# Side-chain requirements of a minibinder against FliT

The target is the flagellar protein FliT from an unclassified *Halomonas*. Its site is helical and combines exposed hydrophobic side chains with charged ones, many of them arginines.

Target sequence: MTPVENVVAAYEKLLAHSTSRLALAREGHWAQLAQQEADYLAEVESLKTLEARYQRAIEGNTAGVRRKAALIERILKQDRQIQQLAASHRDELRDLMDDSRHRRDLSKLYSAGAGIPSDNQGLR

Starting minibinder, 77 residues: MKKEIFNKLSEEEKEAIDEILKEADKKEKEDSGAYYRALLQMFAALPKMPKEGYSASDIVNFFEDSVNEFKKKLKLR

Modelled complex:
């Protein structure tokens, strides 16, 4: 493979992994996604190292630059989609927190004898 | 399913998680790469927290350690 072909192939592999990550996030498989995250970031670092090695060859190949940019755009879009899914899951947890507090606040109001002040021992 | 796991958490654990969610929401715009990945680690850990008897400080420390590790891996501030 030429240097440009090696870099493009590495971006294509990263996109395939990114697509798998997005599928896990859509399915709510957070443990599997979290388990892969170190491996995914290691692939990104390996790709940055490979790209730095062949930077001049890439800059001289207009088709290669365009292909690389298109792959990067798709990978970044998928990363934003994963972030949005994680934010939605965060919001679900926040809603559960708000519901738990509301139920607890109502319990305190009723326990404070808002309607049942018979005696101190009966107000537990 | 997530509601069932959440309901098994102690009130102390729930408060720690709520603090984390507020911090992540506030920091998302500044450093979304590290914070969102730390949230993923916390999401993976949530089902185990009731069984393992995490304290509130353990949960906060787990999240903050995750943020710091991902900042290092991402070479962010």
């Amino acid at each position: 493979m030429t240097p440009v072909e090696n870099v493009v192939a590495a971006y294509e592999k990263l996109l395939a992994h990114s697509t798998s990550r997005l599928a896990l996030a859509r399915e709510g498989h957070w443990a599997q996604l979290a388990q892969q995250e170190a491996d995914y970031l290691a692939e990104v670092e390996s790709l940055k190292t490979l790209e730095a090695r062949y930077q001049r060859a890439i800059e001289g190949n207009t088709a290669g630059v365009r292909r690389k940019a298109a792959l990067i755009e798709r990978i970044l879009k998928q990363d934003r989609q994963i972030q949005q899914l994680a934010a939605s899951h965060r919001d679900e947890l926040r809603d559960l927190m708000d519901d738990s507090r509301h139920r607890r606040d109502l319990s305190k109001l009723y326990s404070a004898g808002a309607g049942i002040p018979s005696d101190n021992q009966g107000l537990r | 399913m997530k509601k069932e796991i959440f309901n098994k958490l102690s009130e102390e654990e729930k408060e720690a998680i709520d603090e984390i969610l507020k911090e992540a929401d506030k920091k998302e715009k500044e450093d979304s790469g590290a914070y969102y990945r730390a949230l993923l680690q916390m999401f993976a850990a949530l089902p185990k927290m009731p069984k393992e008897g995490y304290s509130a400080s353990d949960i906060v420390n787990f999240f903050e350690d995750s943020v710091n590790e991902f900042k290092k891996k991402l070479k962010l501030r």

Helix 3 of the binder lies against FliT Trp30, Leu33 and Ala86. Helices 1 and 2 follow the target from His89 to Arg104, and helix 4 reaches target Glu37 and Leu41. All structures and outcomes here are computed predictions, not measurements. Each variant carries one or more swaps in the binder and is compared with the template, the best design at that point.

## 1. p.Leu40Ile

The swap p.Leu40Ile ranks far better than the starting design and is carried forward. In helix 3, leucine touches FliT Trp30 and Leu33; isoleucine keeps both and adds Ala34. Branching nearer the backbone may fit this hydrophobic surface more closely, although the contact change is small for so large a gain.

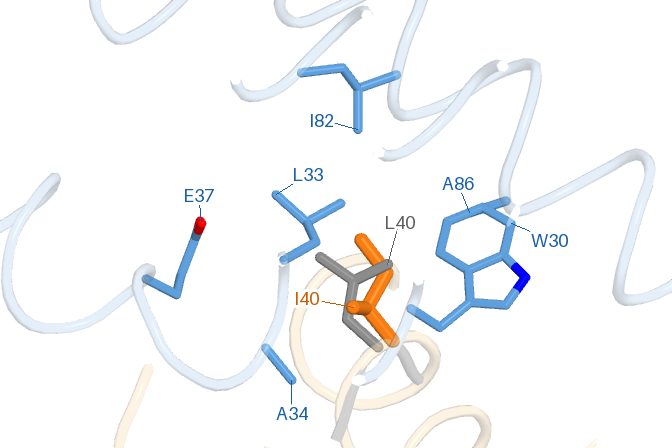
The swap p.Leu40Ile, with the old side chain gray, the new one orange and target residues, including Trp30, Leu33 and Ala34, blue. Dashes in these pictures mark polar contacts in a single prediction; the text goes by what most predictions agree on, which may be fewer bonds.

## 2. p.Pro47Gln

With p.Pro47Gln, the design scores below the template, which is retained. The helix 3 proline has no stable target partner, whereas glutamine hydrogen-bonds to the FliT backbone at Gly28, Trp30 and Ala31. However, binder Asp25 loses its salt bridge to target Arg90, and binder Leu46 leaves target Leu93. Proline may maintain a backbone shape worth more than the added bonds.

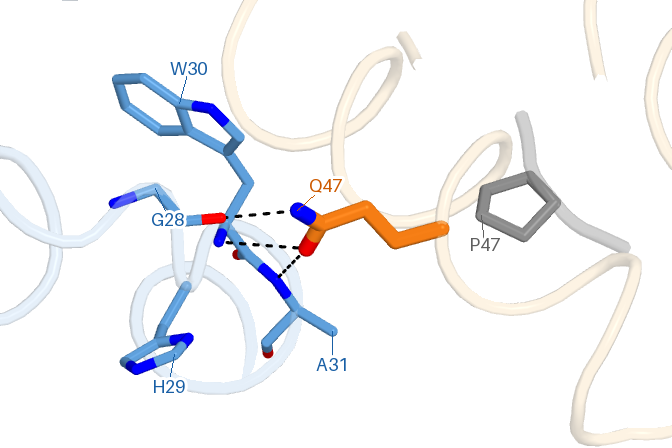
The swap p.Pro47Gln beside target Gly28, His29, Trp30 and Ala31.

## 3. p.Lys14Glu

The charge reversal p.Lys14Glu is predicted to be tolerated, ranking about level with the template, and is not adopted. This helix 2 position trades contact with FliT Met97 for a salt bridge to Arg104, while binder Met1 loses contacts. The gains and losses plausibly cancel.

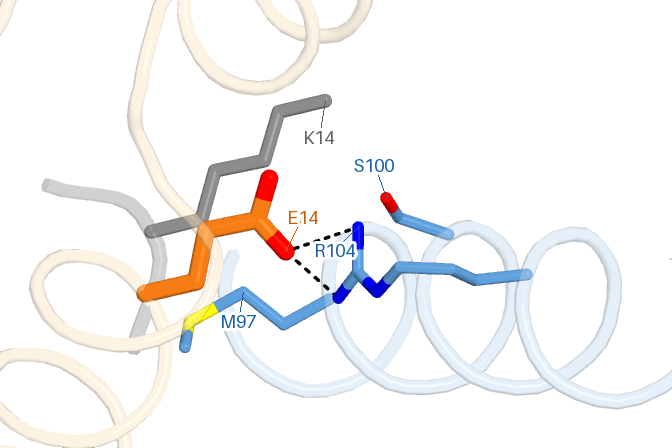
The swap p.Lys14Glu with target Met97, Ser100 and Arg104.

## 4. p.Asp18Glu

The variant p.Asp18Glu ranks about the same, so the template stands. Either acid in helix 2 pairs with FliT Arg101, but the longer glutamate leaves target Met97 and approaches the similarly charged Asp98. The extra reach appears to offer no net benefit.

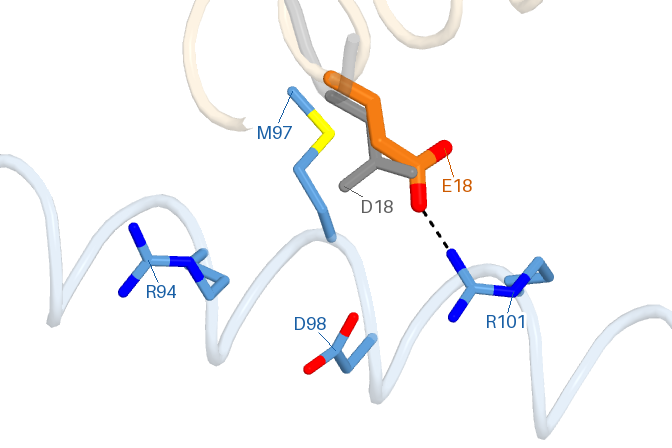
The swap p.Asp18Glu among target Arg94, Met97, Asp98 and Arg101.

## 5. p.Ile40Leu/p.Gln41Glu/p.Pro50Ala

The combination p.Ile40Leu/p.Gln41Glu/p.Pro50Ala ranks far worse and is discarded. The complex cannot be modelled reliably, so its new contacts are unknown. These helix 3 swaps undo the earlier gain, charge a side chain that hydrogen-bonds to the backbone of FliT Ala34, and remove a proline with no regular target contact. The reversion probably contributes, but the effects cannot be separated.

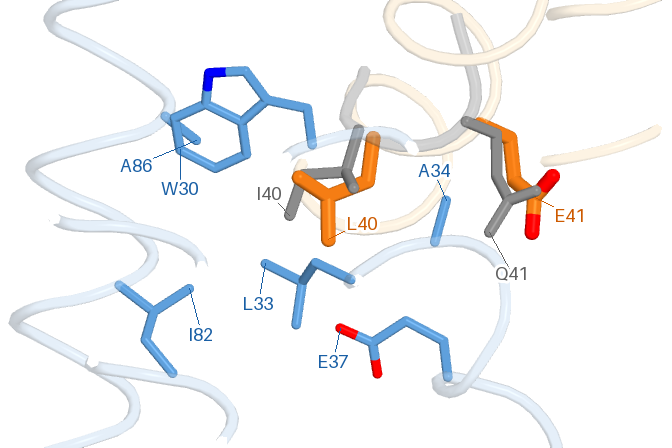
The swaps p.Ile40Leu/p.Gln41Glu near target Trp30, Leu33, Ala34 and Glu37.

## 6. p.Phe43Ile

The swap p.Phe43Ile is computed to be unfavorable, and phenylalanine stays. From helix 3, its ring spans FliT Trp30, Ala86, His89, Arg90 and Leu93. Isoleucine no longer reaches Arg90 or Leu93, which suggests that this patch needs a broad side chain as well as a hydrophobic one.

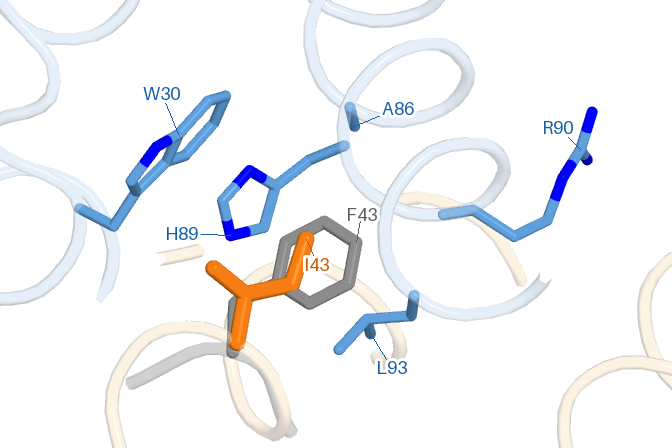
The swap p.Phe43Ile with target Trp30, Ala86, His89, Arg90 and Leu93.

## 7. p.Lys2Ile

The variant p.Lys2Ile ranks higher and becomes the template. In the preceding template, this helix 1 lysine has no lasting target contact; isoleucine rests against FliT His89, Leu93 and Leu96. Covering that largely nonpolar patch seems to outweigh the loss of backbone hydrogen bonds from binder Met1 to target His89 and Glu92.

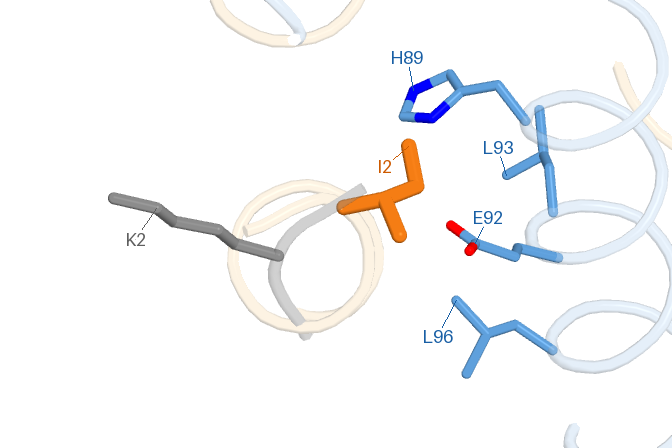
The swap p.Lys2Ile beside target His89, Glu92, Leu93 and Leu96.

## 8. p.Asp25Glu/p.Tyr36Phe/p.Leu46Ile

Together, p.Asp25Glu/p.Tyr36Phe/p.Leu46Ile score far above the template, and all are carried forward. In helix 2, where Asp25 has no consistent partner in the preceding template, Glu25 lies along FliT Arg90 and forms a salt bridge with Arg94, despite nearby Asp91. In helix 3, Phe36 gives up tyrosine's hydrogen bonds to target Arg21 and Asp79 and retains only contact with Gln83. Binder Ile46, like leucine, just grazes target Leu93.

Elsewhere, binder Asn7, Lys14 and Glu15 gain polar links to target Arg103, Ser100 and Arg101, respectively. The longer acid offers a plausible explanation, but no single swap can be credited.

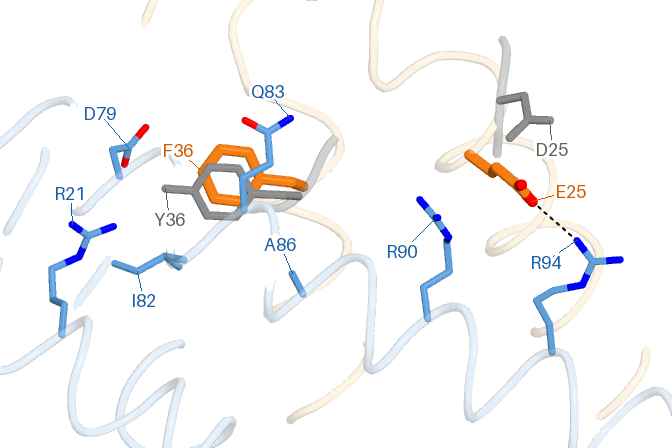
The swaps p.Asp25Glu/p.Tyr36Phe with target residues including Arg21, Asp79, Gln83, Arg90 and Arg94.

## 9. p.Asp18Glu/p.Glu28Lys/p.Pro47Gln

The set p.Asp18Glu/p.Glu28Lys/p.Pro47Gln is predicted to be strongly damaging and is dropped. Binder Glu18 loses aspartate's salt bridge to FliT Arg94 and nears Asp98. Binder Lys28 replaces a salt bridge to target Arg90 with a like-charge encounter, and Gln47 again bonds to the backbone around target Trp30. Poorer charge matching and proline loss could each contribute.

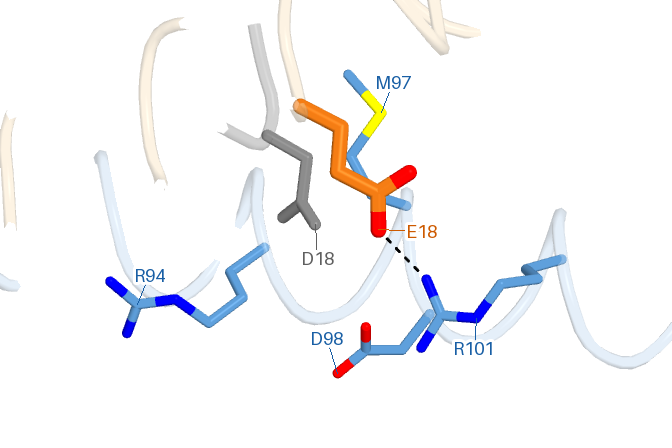
The swap p.Asp18Glu with target Arg94, Met97, Asp98 and Arg101.

## 10. p.Pro47Gln

Alone on the current template, p.Pro47Gln ranks far lower and is rejected. Glutamine again adds hydrogen bonds to the backbone of FliT Gly28, Trp30 and Ala31, but distant binder residues Asn7 and Glu15 lose target Arg103 and Arg101. This supports a structural role for proline, whose loss could by itself account for the preceding result.

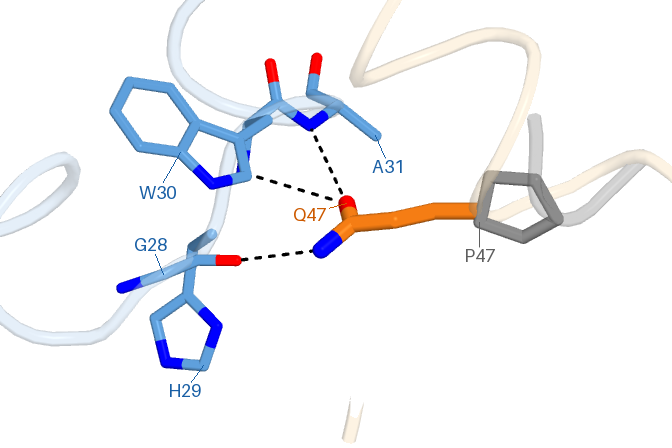
The swap p.Pro47Gln next to the target segment from Gly28 to Ala31.

## 11. p.Ile17Val

The swap p.Ile17Val scores far below the template and is not kept. In helix 2, valine touches FliT Met97, whereas isoleucine has no persistent target contact here, so local contacts do not explain the decline. Binder Asn7, Lys14 and Glu15 lose polar links, perhaps because the smaller residue alters packing within the binder.

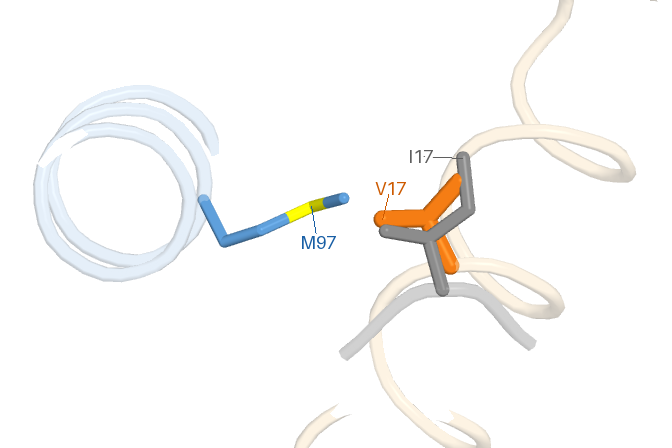
The swap p.Ile17Val beside target Met97.

## 12. p.Asp18Glu/p.Asp31Asn/p.Leu74Phe

The variant p.Asp18Glu/p.Asp31Asn/p.Leu74Phe is computed to be highly unfavorable, leaving the template in place. Binder Glu18 again loses FliT Arg94 and approaches Asp98. Loop position 31 stays off the interface, while Phe74 in helix 4 meets target Leu41 more fully than leucine does. The binder also shifts on the target, and the responsible swap cannot be identified.

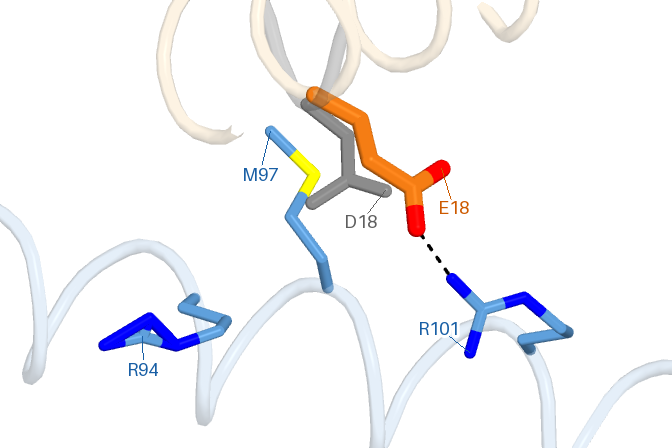
The swap p.Asp18Glu near target Arg94, Met97 and Arg101.

## 13. p.Lys3Arg

With p.Lys3Arg, the ranking is essentially unchanged, and lysine is retained. Both residues lean from helix 1 onto FliT Leu96, probably through the aliphatic stems they have in common.

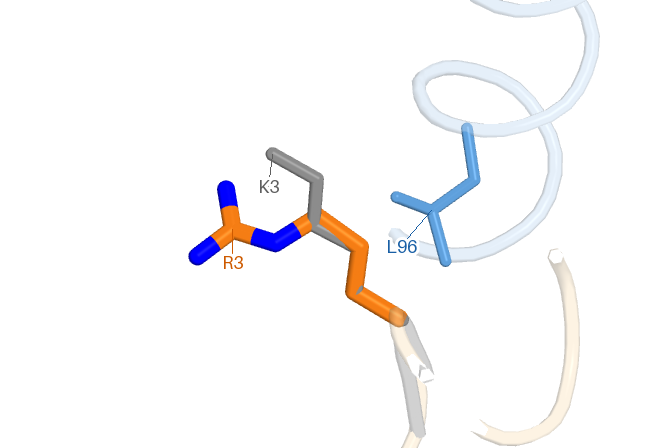
The swap p.Lys3Arg beside target Leu96.

## 14. p.Phe70Lys

The variant p.Phe70Lys ranks far worse and is set aside. Phenylalanine in helix 4 covers FliT Glu37 and Leu41, whereas lysine holds no stable target contact, even with the acidic Glu37. A flexible, charged chain appears to be a poor substitute for the ring's nonpolar surface.

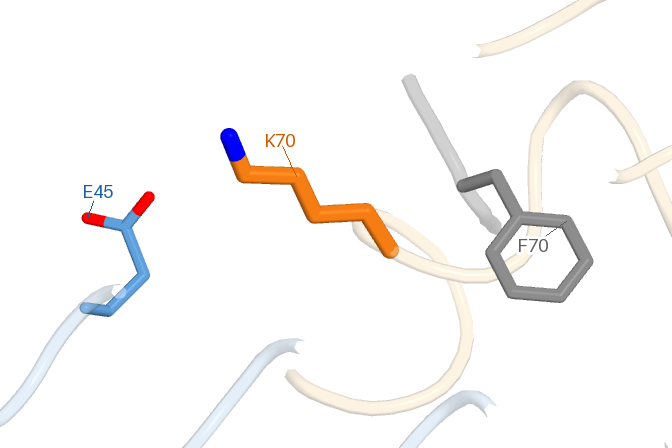
The swap p.Phe70Lys with target Glu45, the old binder superimposed on the new pose.

## 15. p.Arg77His

The swap p.Arg77His is predicted to be neutral and is not adopted. Arginine at the binder's C-terminus has no settled partner, while histidine touches FliT Lys48. A contact from this presumably mobile end seems to add little.

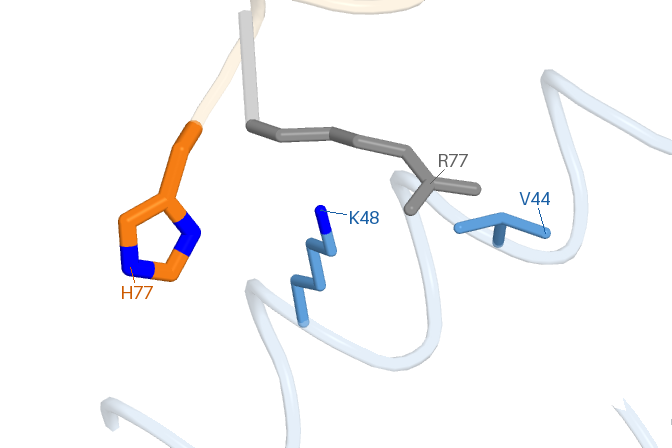
The swap p.Arg77His near target Val44 and Lys48.

## 16. p.Leu21Tyr

The swap p.Leu21Tyr ranks far lower, so leucine remains. Tyrosine keeps this helix 2 position's contacts with FliT Arg90, Leu93 and Arg94 and adds Met97. Yet binder Asn7, Glu15 and Ile40 lose target Arg103, Arg104 and Ala86, respectively, suggesting that the bulkier ring disturbs the wider fit.

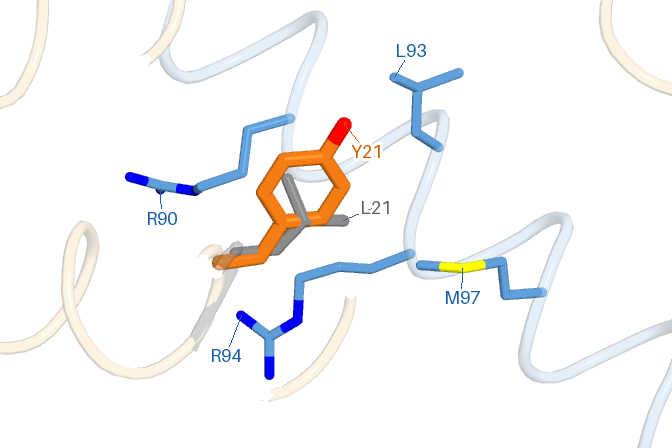
The swap p.Leu21Tyr among target Arg90, Leu93, Arg94 and Met97.

## The resulting design and what the predictions favor

The best design is variant 8, which carries p.Lys2Ile/p.Asp25Glu/p.Tyr36Phe/p.Leu40Ile/p.Leu46Ile. It ranks far better than the start, and its interface is predicted with confidence.

Final sequence: MIKEIFNKLSEEEKEAIDEILKEAEKKEKEDSGAYFRALIQMFAAIPKMPKEGYSASDIVNFFEDSVNEFKKKLKLR

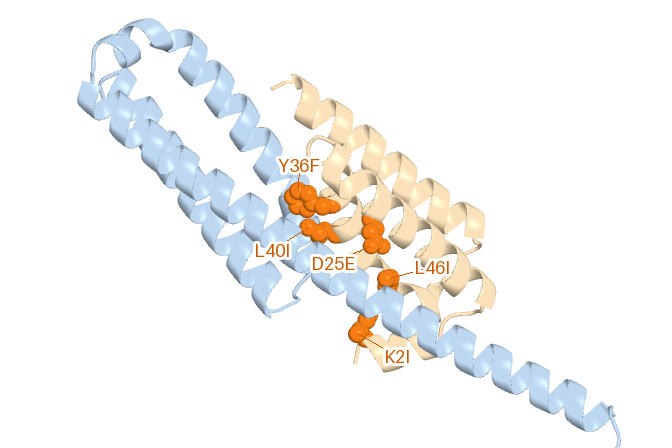
The final complex, with FliT pale blue, the binder pale orange and side chains that differ from the start as orange spheres.

The predictions favor hydrophobic side chains of particular shapes: isoleucine at binder position 40 against FliT Trp30, Leu33 and Ala34, isoleucine at 2 against His89 and Leu93, phenylalanine at 43 and 70, and leucine at 21. They also favor a helix 2 whose acids, including Asp18, Glu25 and Glu28, face the target's arginines. Support for Glu25, Phe36 and Ile46 applies only to the group.

The swaps tried at binder positions 3, 14 and 77 make little difference. The predictions argue against shrinking Phe43, enlarging Leu21 or placing lysine at 70. They also favor keeping binder Pro47 and Ile17, although neither steadily touches the target in the final design. Every sharply poorer variant of that design loses the hydrogen bond from binder Asn7 to target Arg103, which may be a symptom of altered fit, so a new local contact is best judged alongside what the rest of the interface gives up.